How can a small helical protein grip a surface where nonpolar side chains lie among charged ones? It must cover the former without stranding the latter away from water. Here that surface belongs to a HAD domain-containing protein from an unclassified Cryobacterium, possibly one domain of a larger chain.

Target sequence: MRARLYLDVDGVLNARNAKFIWGEATSTSMTIHHPGGYTDDFTIHWAPDLILALDVLRTKFDVELVWLTTWNENNFVLSHLVPTLQGLAGGRVLPYDPPFSPVIEASGWWKGRGLIKDQAASPTPFIWIDDQEVSLHGQKILTKTTGTPSLLIPTSPIAGLTPEHVEQMSEWLEGLPDDAKTN

Starting minibinder: NDDSNLSPAQKEYLENVIFEAYLYTLSLKEAGDKEGFDRALADYIEFIDFLDDEHYEIGQVYAKELLQ

Structure prediction before any mutation:
Amino acid sequence: MRARLYLDVDGVLNARNAKFIWGEATSTSMTIHHPGGYTDDFTIHWAPDLILALDVLRTKFDVELVWLTTWNENNFVLSHLVPTLQGLAGGRVLPYDPPFSPVIEASGWWKGRGLIKDQAASPTPFIWIDDQEVSLHGQKILTKTTGTPSLLIPTSPIAGLTPEHVEQMSEWLEGLPDDAKTN
Amino acid sequence: NDDSNLSPAQKEYLENVIFEAYLYTLSLKEAGDKEGFDRALADYIEFIDFLDDEHYEIGQVYAKELLQ
Repeated sequence: MRARLYLDVDGVLNARNAKFIWGEATSTSMTIHHPGGYTDDFTIHWAPDLILALDVLRTKFDVELVWLTTWNENNFVLSHLVPTLQGLAGGRVLPYDPPFSPVIEASGWWKGRGLIKDQAASPTPFIWIDDQEVSLHGQKILTKTTGTPSLLIPTSPIAGLTPEHVEQMSEWLEGLPDDAKTN
Repeated sequence: NDDSNLSPAQKEYLENVIFEAYLYTLSLKEAGDKEGFDRALADYIEFIDFLDDEHYEIGQVYAKELLQ
């Protein structure tokens, strides 16, 4: 079965309490170099067991990873994040297409817009994981993707994605029609 | 139909984003920045159209203010 995972980073993989949720977590600091010559310093808190669990799930169910995150800016998700995580390789990066207005860009609604466009071009059963946008815009997503099975997972930005969420994803993927026997 | 399951905090958040987007767009109009105003207005209209019915209606009040 082919399914698609639209994955955010901050408040999902990067979560302050990842250690308490997964038992073990790492803090990683990095410097992002922007094309305009300025830099940003970030520290992320992430659990290697979460990364592994997602990679196991991707392989078991033939799930396409699609990055839907502000880290898509200038391909930073592939150039900086993925090398740090030592997993979740090979994901497709949706175009970083924020609105002109900085207030509206900060709200993150453009992620739901990007998901709708990707589904319109290639409808596929999907999971969407985001700490803010799933709660705010899930109803619009369901309306715009009628006829395509979906699982929408809002996370706590402090806890991020949990073992219980991964179990929910696995159960949902097991329940999909058996299109996985296709080529 | 407004079928929103948003929490009170989420409703307040959306109201704040709508209002601040309105203020930003208005500031460009008042500065005489026509190109910036047109782009910010297009963003604003697309954003409120993506919202639930309750917040769309709130956003439309400000849209009318911007267009006068």

All structures and effects described here are computed, and none comes from a binding measurement. Residues numbered up to 68 are the binder's, and higher numbers are the target's. Each mutant is compared with the parent, the best design so far, and its mutations carry forward only where stated.

What do Ala40Leu and Phe47Tyr do? On the binder's second helix, Ala40 touches target Phe100, and Phe47 lies against Ile104 and Trp109.

Prediction: The pair is computed to be neutral. Leu40 also reaches Ser101, which Tyr24 loses. Tyr47 keeps both partners, suggesting room for a hydroxyl.

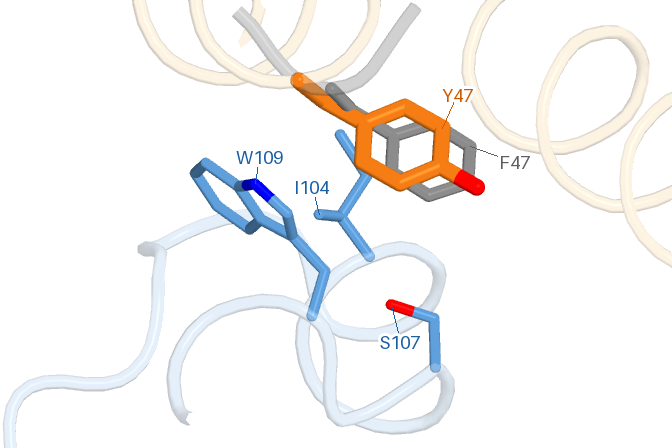
Phe47Tyr near Ile104, Ser107 and Trp109, with the old side chain gray, the new one orange and target residues blue. Throughout, dashed lines are the polar contacts of just the one model drawn; a bond that most other predictions lack is treated as absent in the text.

How do Gln10Leu and Asp43Arg fare? Gln10, on the first helix, touches Leu136. Asp43, on the second, meets Pro99 and Phe100 and hydrogen-bonds to the backbone of Phe100 and Ser101.

Prediction: This mutant is computed to be strongly unfavorable and has no reliable placement. Arginine probably cannot replace a carboxylate that accepts backbone hydrogen bonds, though Leu10 may contribute.

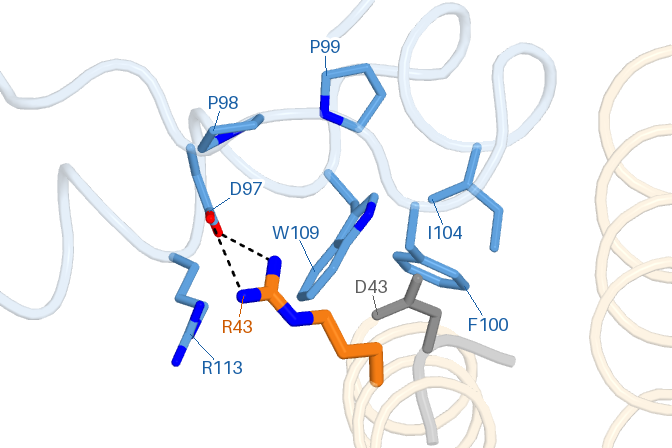
Asp43Arg near target Pro99, Phe100, Trp109 and Arg113.

What follows from Phe47Met and Phe50Asn? Phe47 covers Ile104 and Trp109, while nearby Phe50 meets Trp109, Gly112, Ile116, His137 and Lys140.

Prediction: The computed effect is neutral. Met47 retains only Ile104, Asn50 retains Trp109 and Lys140, and Tyr13 loses Gln132. The contacts do not explain why these losses cost so little.

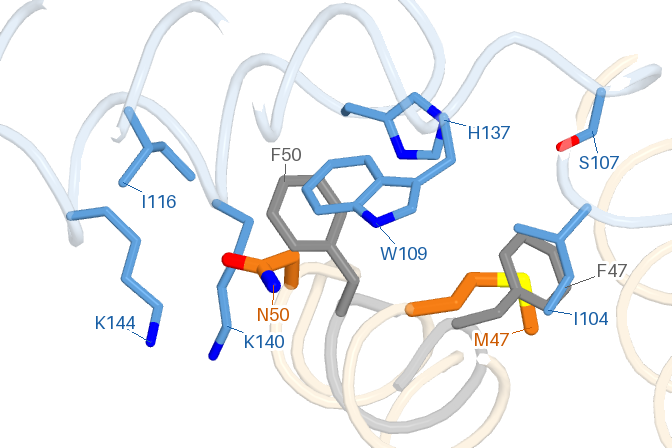
Phe47Met and Phe50Asn near target Ile104, Trp109, His137 and Lys140.

What about Arg39His with Leu51Trp? Arg39, on the second helix, rests against Phe100, and loop residue Leu51 grazes His137.

Prediction: Together they are computed to make little difference. His39 keeps Phe100. Trp51 reaches Trp109, His137 and Lys140, with a backbone hydrogen bond to the lysine. Gln10 gains hydrogen bonds, but Leu6 and Tyr13 lose contacts, so the changes may cancel.

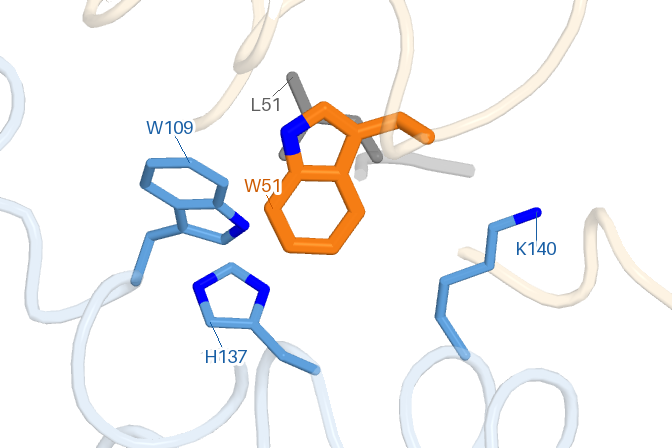
Leu51Trp beside target Trp109, His137 and Lys140.

How does the site respond to Ala21Phe and Glu46Phe? Ala21, on the first helix, faces Ile104. Glu46, on the second, touches Trp109 and forms a salt bridge with Arg113.

Prediction: The exchange is computed to be highly unfavorable, leaving the binder's position uncertain. Phe46 cannot form the salt bridge, and Phe21 may crowd Ile104.

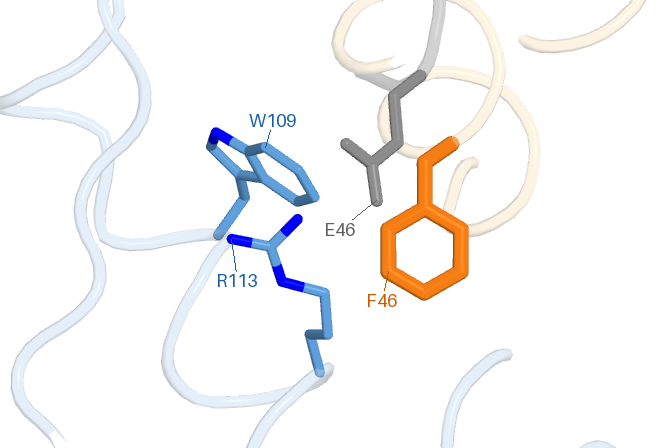
Glu46Phe beside target Trp109 and Arg113.

What happens with Ala21Val and Arg39Ser? The parent's residues touch Ile104 and Phe100, respectively.

Prediction: These are computed to be unfavorable, and no dependable complex emerges. Branched valine may fit poorly where alanine sits, while serine offers Phe100 little surface.

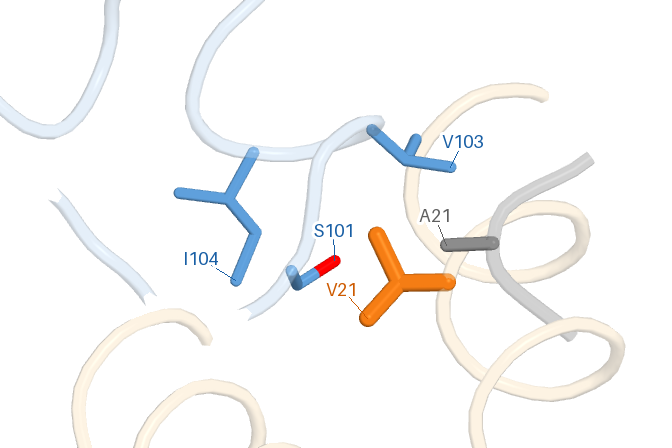
Ala21Val near target Ser101, Val103 and Ile104.

Consider Arg39Gly with Phe47Trp: what changes? Arg39 borders Phe100, and Phe47 spans Ile104 and Trp109.

Prediction: The computed result is unfavorable. Trp47 keeps both partners, but Gly39 hardly reaches Phe100, Ala40 loses it, and Asp43 loses its bond to Ser101. A new Asp49 salt bridge to Lys144 apparently cannot compensate for this looser hold on the target loop.

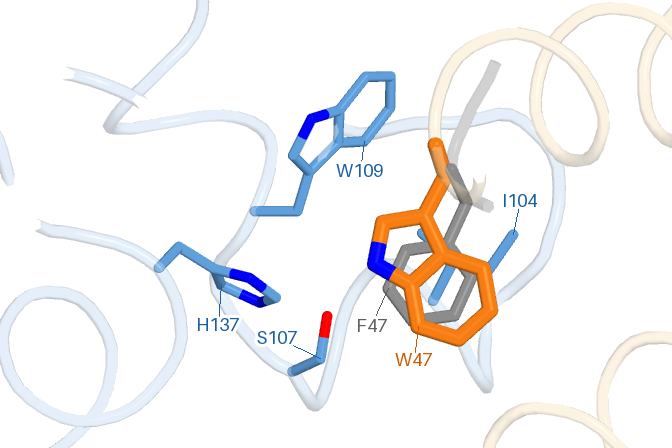
Phe47Trp near target Ile104, Ser107, Trp109 and His137.

What comes of Leu14Val and Asp43Pro? Leu14, on the first helix, touches Leu136, and Asp43 bonds to the target loop's backbone.

Prediction: This combination is computed to be unfavorable. Shorter Val14 only brushes Leu136. Pro43 retains Pro99 but neither hydrogen bond, and may also distort its helix.

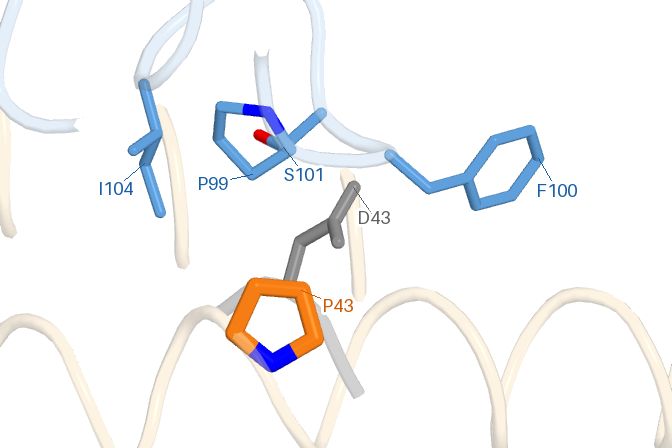
Asp43Pro near target Pro99, Phe100, Ser101 and Ile104.

What is the effect of Asp3Glu and Glu20Gln? Asp3, in the opening loop, skims Gln139, and Glu20, on the first helix, touches Val103.

Prediction: The mutant is computed to be about level with the parent. Glu3 finds no steady partner. Gln20 still meets Val103, so that contact probably needs no charge.

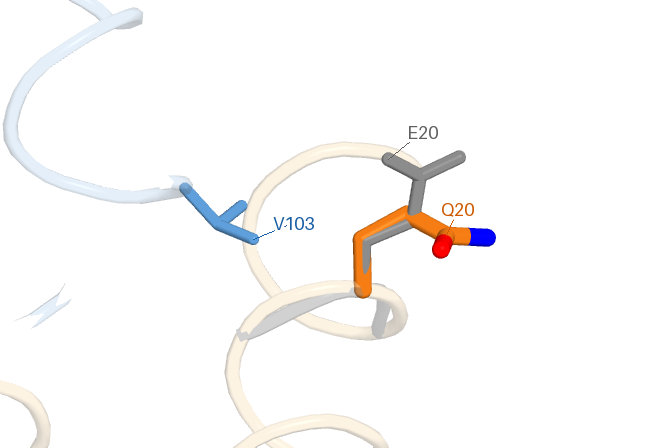
Glu20Gln beside target Val103.

How do Gln10Ala and Tyr24His compare with the parent? Gln10 meets Leu136, while Tyr24, farther along the first helix, lies against Ser101 and Pro102.

Prediction: They are computed to be unfavorable, with no trustworthy docking arrangement. Smaller, more polar histidine may cover Pro102 less well, and alanine may fall short of Leu136.

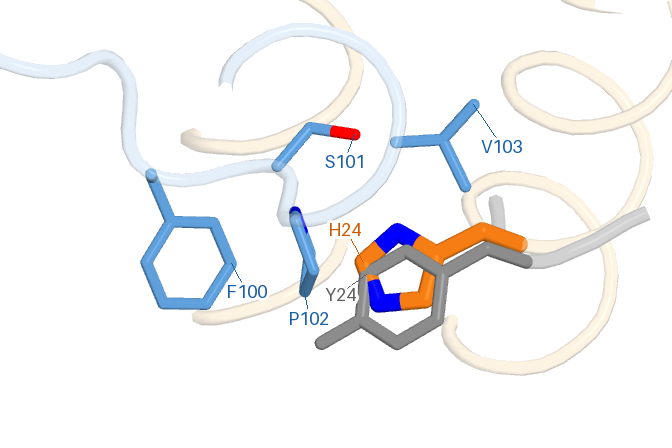
Tyr24His near target Phe100, Ser101, Pro102 and Val103.

What do Gly36Trp and Phe50Arg bring? Gly36, on the second helix, scarcely meets Phe100. Phe50 sits among Trp109, Ile116, His137 and Lys140.

Prediction: The pair is computed to be unfavorable, and its placement is unresolved. Arg50 would put positive charge near Arg113 and Lys140, although bulky Trp36 could also interfere.

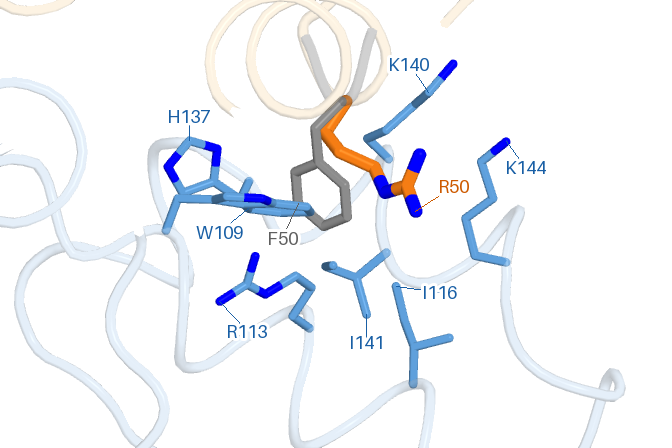
Phe50Arg near target Trp109, Arg113, His137 and Lys140.

And Glu20Ala with Phe50Lys? Glu20 contacts Val103, and Phe50 occupies the pocket beside Trp109.

Prediction: Here the computed effect is strongly unfavorable, without a credible bound arrangement. Lysine may meet the same repulsion as arginine, while alanine offers Val103 less surface.

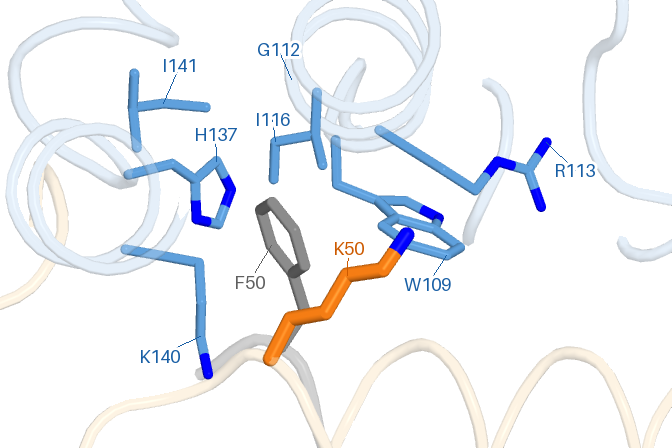
Phe50Lys, laid onto the parent's pose, near target Trp109, Arg113 and Lys140.

What results from Asp3Asn and Phe50Arg? Asp3 lies at the fringe by Gln139, and Phe50 between Trp109 and His137.

Prediction: This too is computed to be unfavorable, with an uncertain pose. Position 3 hardly engages the target, so arginine is the likelier cause.

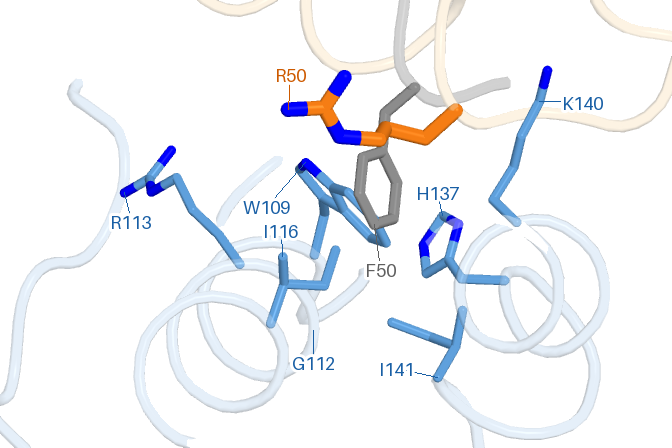
Phe50Arg near target Trp109, Ile116, His137 and Lys140.

Where do Ala21Glu and Phe50Gln lead? Ala21 sits against Ile104, and Phe50 covers Trp109 and its neighbors.

Prediction: The mutant is computed to be severely unfavorable and cannot be placed with confidence. Since polar Asn50 is tolerated alongside Met47, suspicion falls more on charged Glu21 facing nonpolar Ile104.

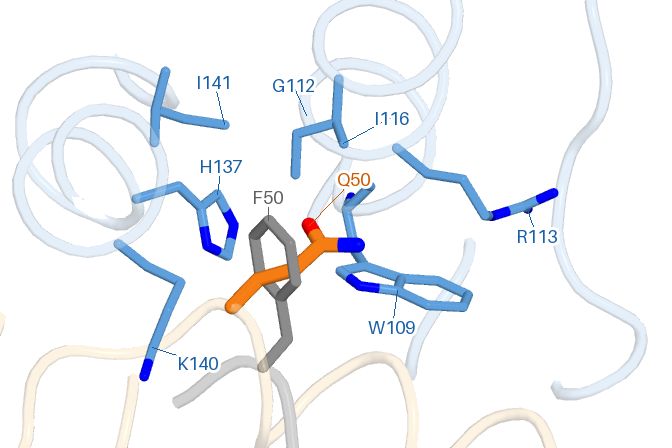
Phe50Gln near target Trp109, Ile116, His137 and Lys140.

What do Tyr24Phe and Phe50Trp do? Tyr24 touches Ser101 and Pro102, while Phe50 meets Trp109, Gly112, Ile116, His137 and Lys140.

Prediction: The pair is computed to be favorable and becomes the parent. Phe24 adds Phe100. Trp50 adds Arg113 and Ile141, a hydrogen bond to His137 and a backbone hydrogen bond to Lys140. Tyr13 trades Gln132 for Ser107. The indole plausibly fills the pocket better while supplying a donor, though either mutation could account for the gain.

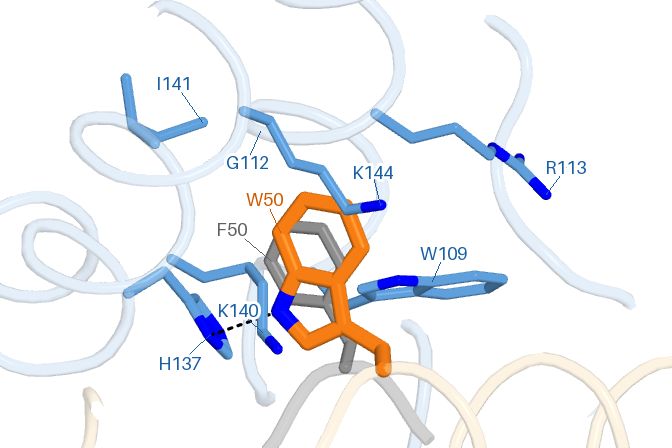
Phe50Trp near target Trp109, Arg113, His137, Lys140 and Ile141.

How do Tyr13Ser and Arg39Lys fare? Tyr13, on the first helix, now spans Ser107 and Leu136, and Arg39 touches Phe100.

Prediction: An unfavorable effect is computed. Lys39 keeps Phe100, but Ser13 has no lasting contact and Gln10 loses Leu136. Removing the ring probably leaves Leu136 poorly covered.

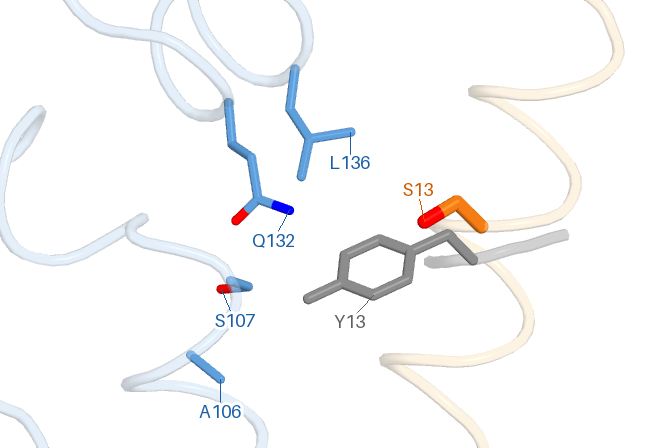
Tyr13Ser near target Ala106, Ser107, Gln132 and Leu136.

What follows from Gln10Asp and Leu14Phe? Both parent residues touch Leu136, and Gln10 now hydrogen-bonds to Ser135.

Prediction: These mutations are computed to be favorable, and both carry forward. Asp10 keeps Leu136 without the hydrogen bond, and Val17 loses Ser107. Phe14 reaches both Leu136 and His137. Broader coverage there may help, consistent with the poorer Val14 mutant, though neither mutation is tested alone.

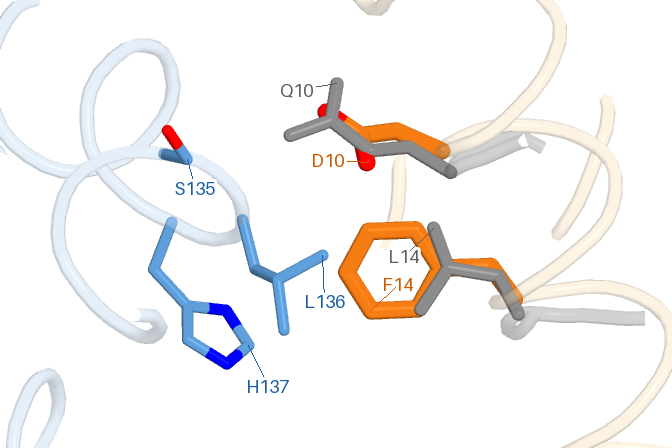
Gln10Asp and Leu14Phe near target Ser135, Leu136 and His137.

What about Asn5Gly with Leu51Pro? Both sit in binder loops, Asn5 grazing Gln139 and Leu51 now grazing Lys140.

Prediction: The change is computed to be favorable, and both mutations are kept. The new residues remain marginal, and Trp50 loses Ile141 and Lys144, so contacts do not explain the gain. Altered loop conformations are one possibility.

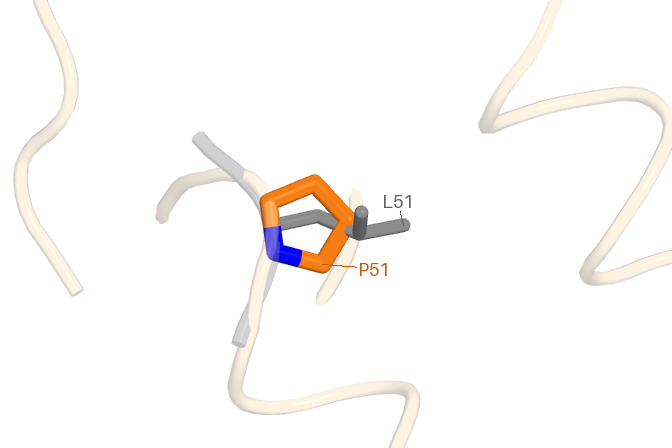
Leu51Pro, with no target residue close enough to be drawn.

The best design overall carries Asn5Gly, Gln10Asp, Leu14Phe, Tyr24Phe, Phe50Trp and Leu51Pro. It is computed to be far more favorable than the start, with a confidently modelled interface.

Final sequence: NDDSGLSPADKEYFENVIFEAYLFTLSLKEAGDKEGFDRALADYIEFIDWPDDEHYEIGQVYAKELLQ

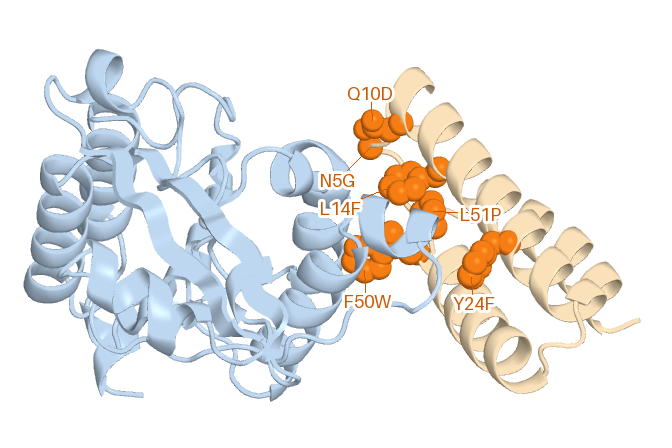
The final complex, with the target pale blue, the binder pale orange and side chains that differ from the start as orange spheres.

What does this target want from a binder? On the first helix, the predictions favor aromatic Tyr13 and Phe14 over target Leu136, Val17 and small Ala21 against Ile104, and Phe24 along Phe100 to Pro102. Position 20 accepts glutamate or glutamine beside Val103.

On the second helix, they favor Arg39 and Ala40 against Phe100, Asp43 accepting backbone hydrogen bonds, and Glu46 paired with Arg113. Position 47 suits phenylalanine, tyrosine or methionine against Ile104. Position 50 does best with tryptophan between Trp109 and His137, although asparagine is tolerated in one pairing.

The predictions discourage positive charge at 50, anything larger than alanine at 21, small side chains at 13 and 14, and loss of the carboxylates at 43 and 46. Because every mutant carries two mutations, each preference remains an inference.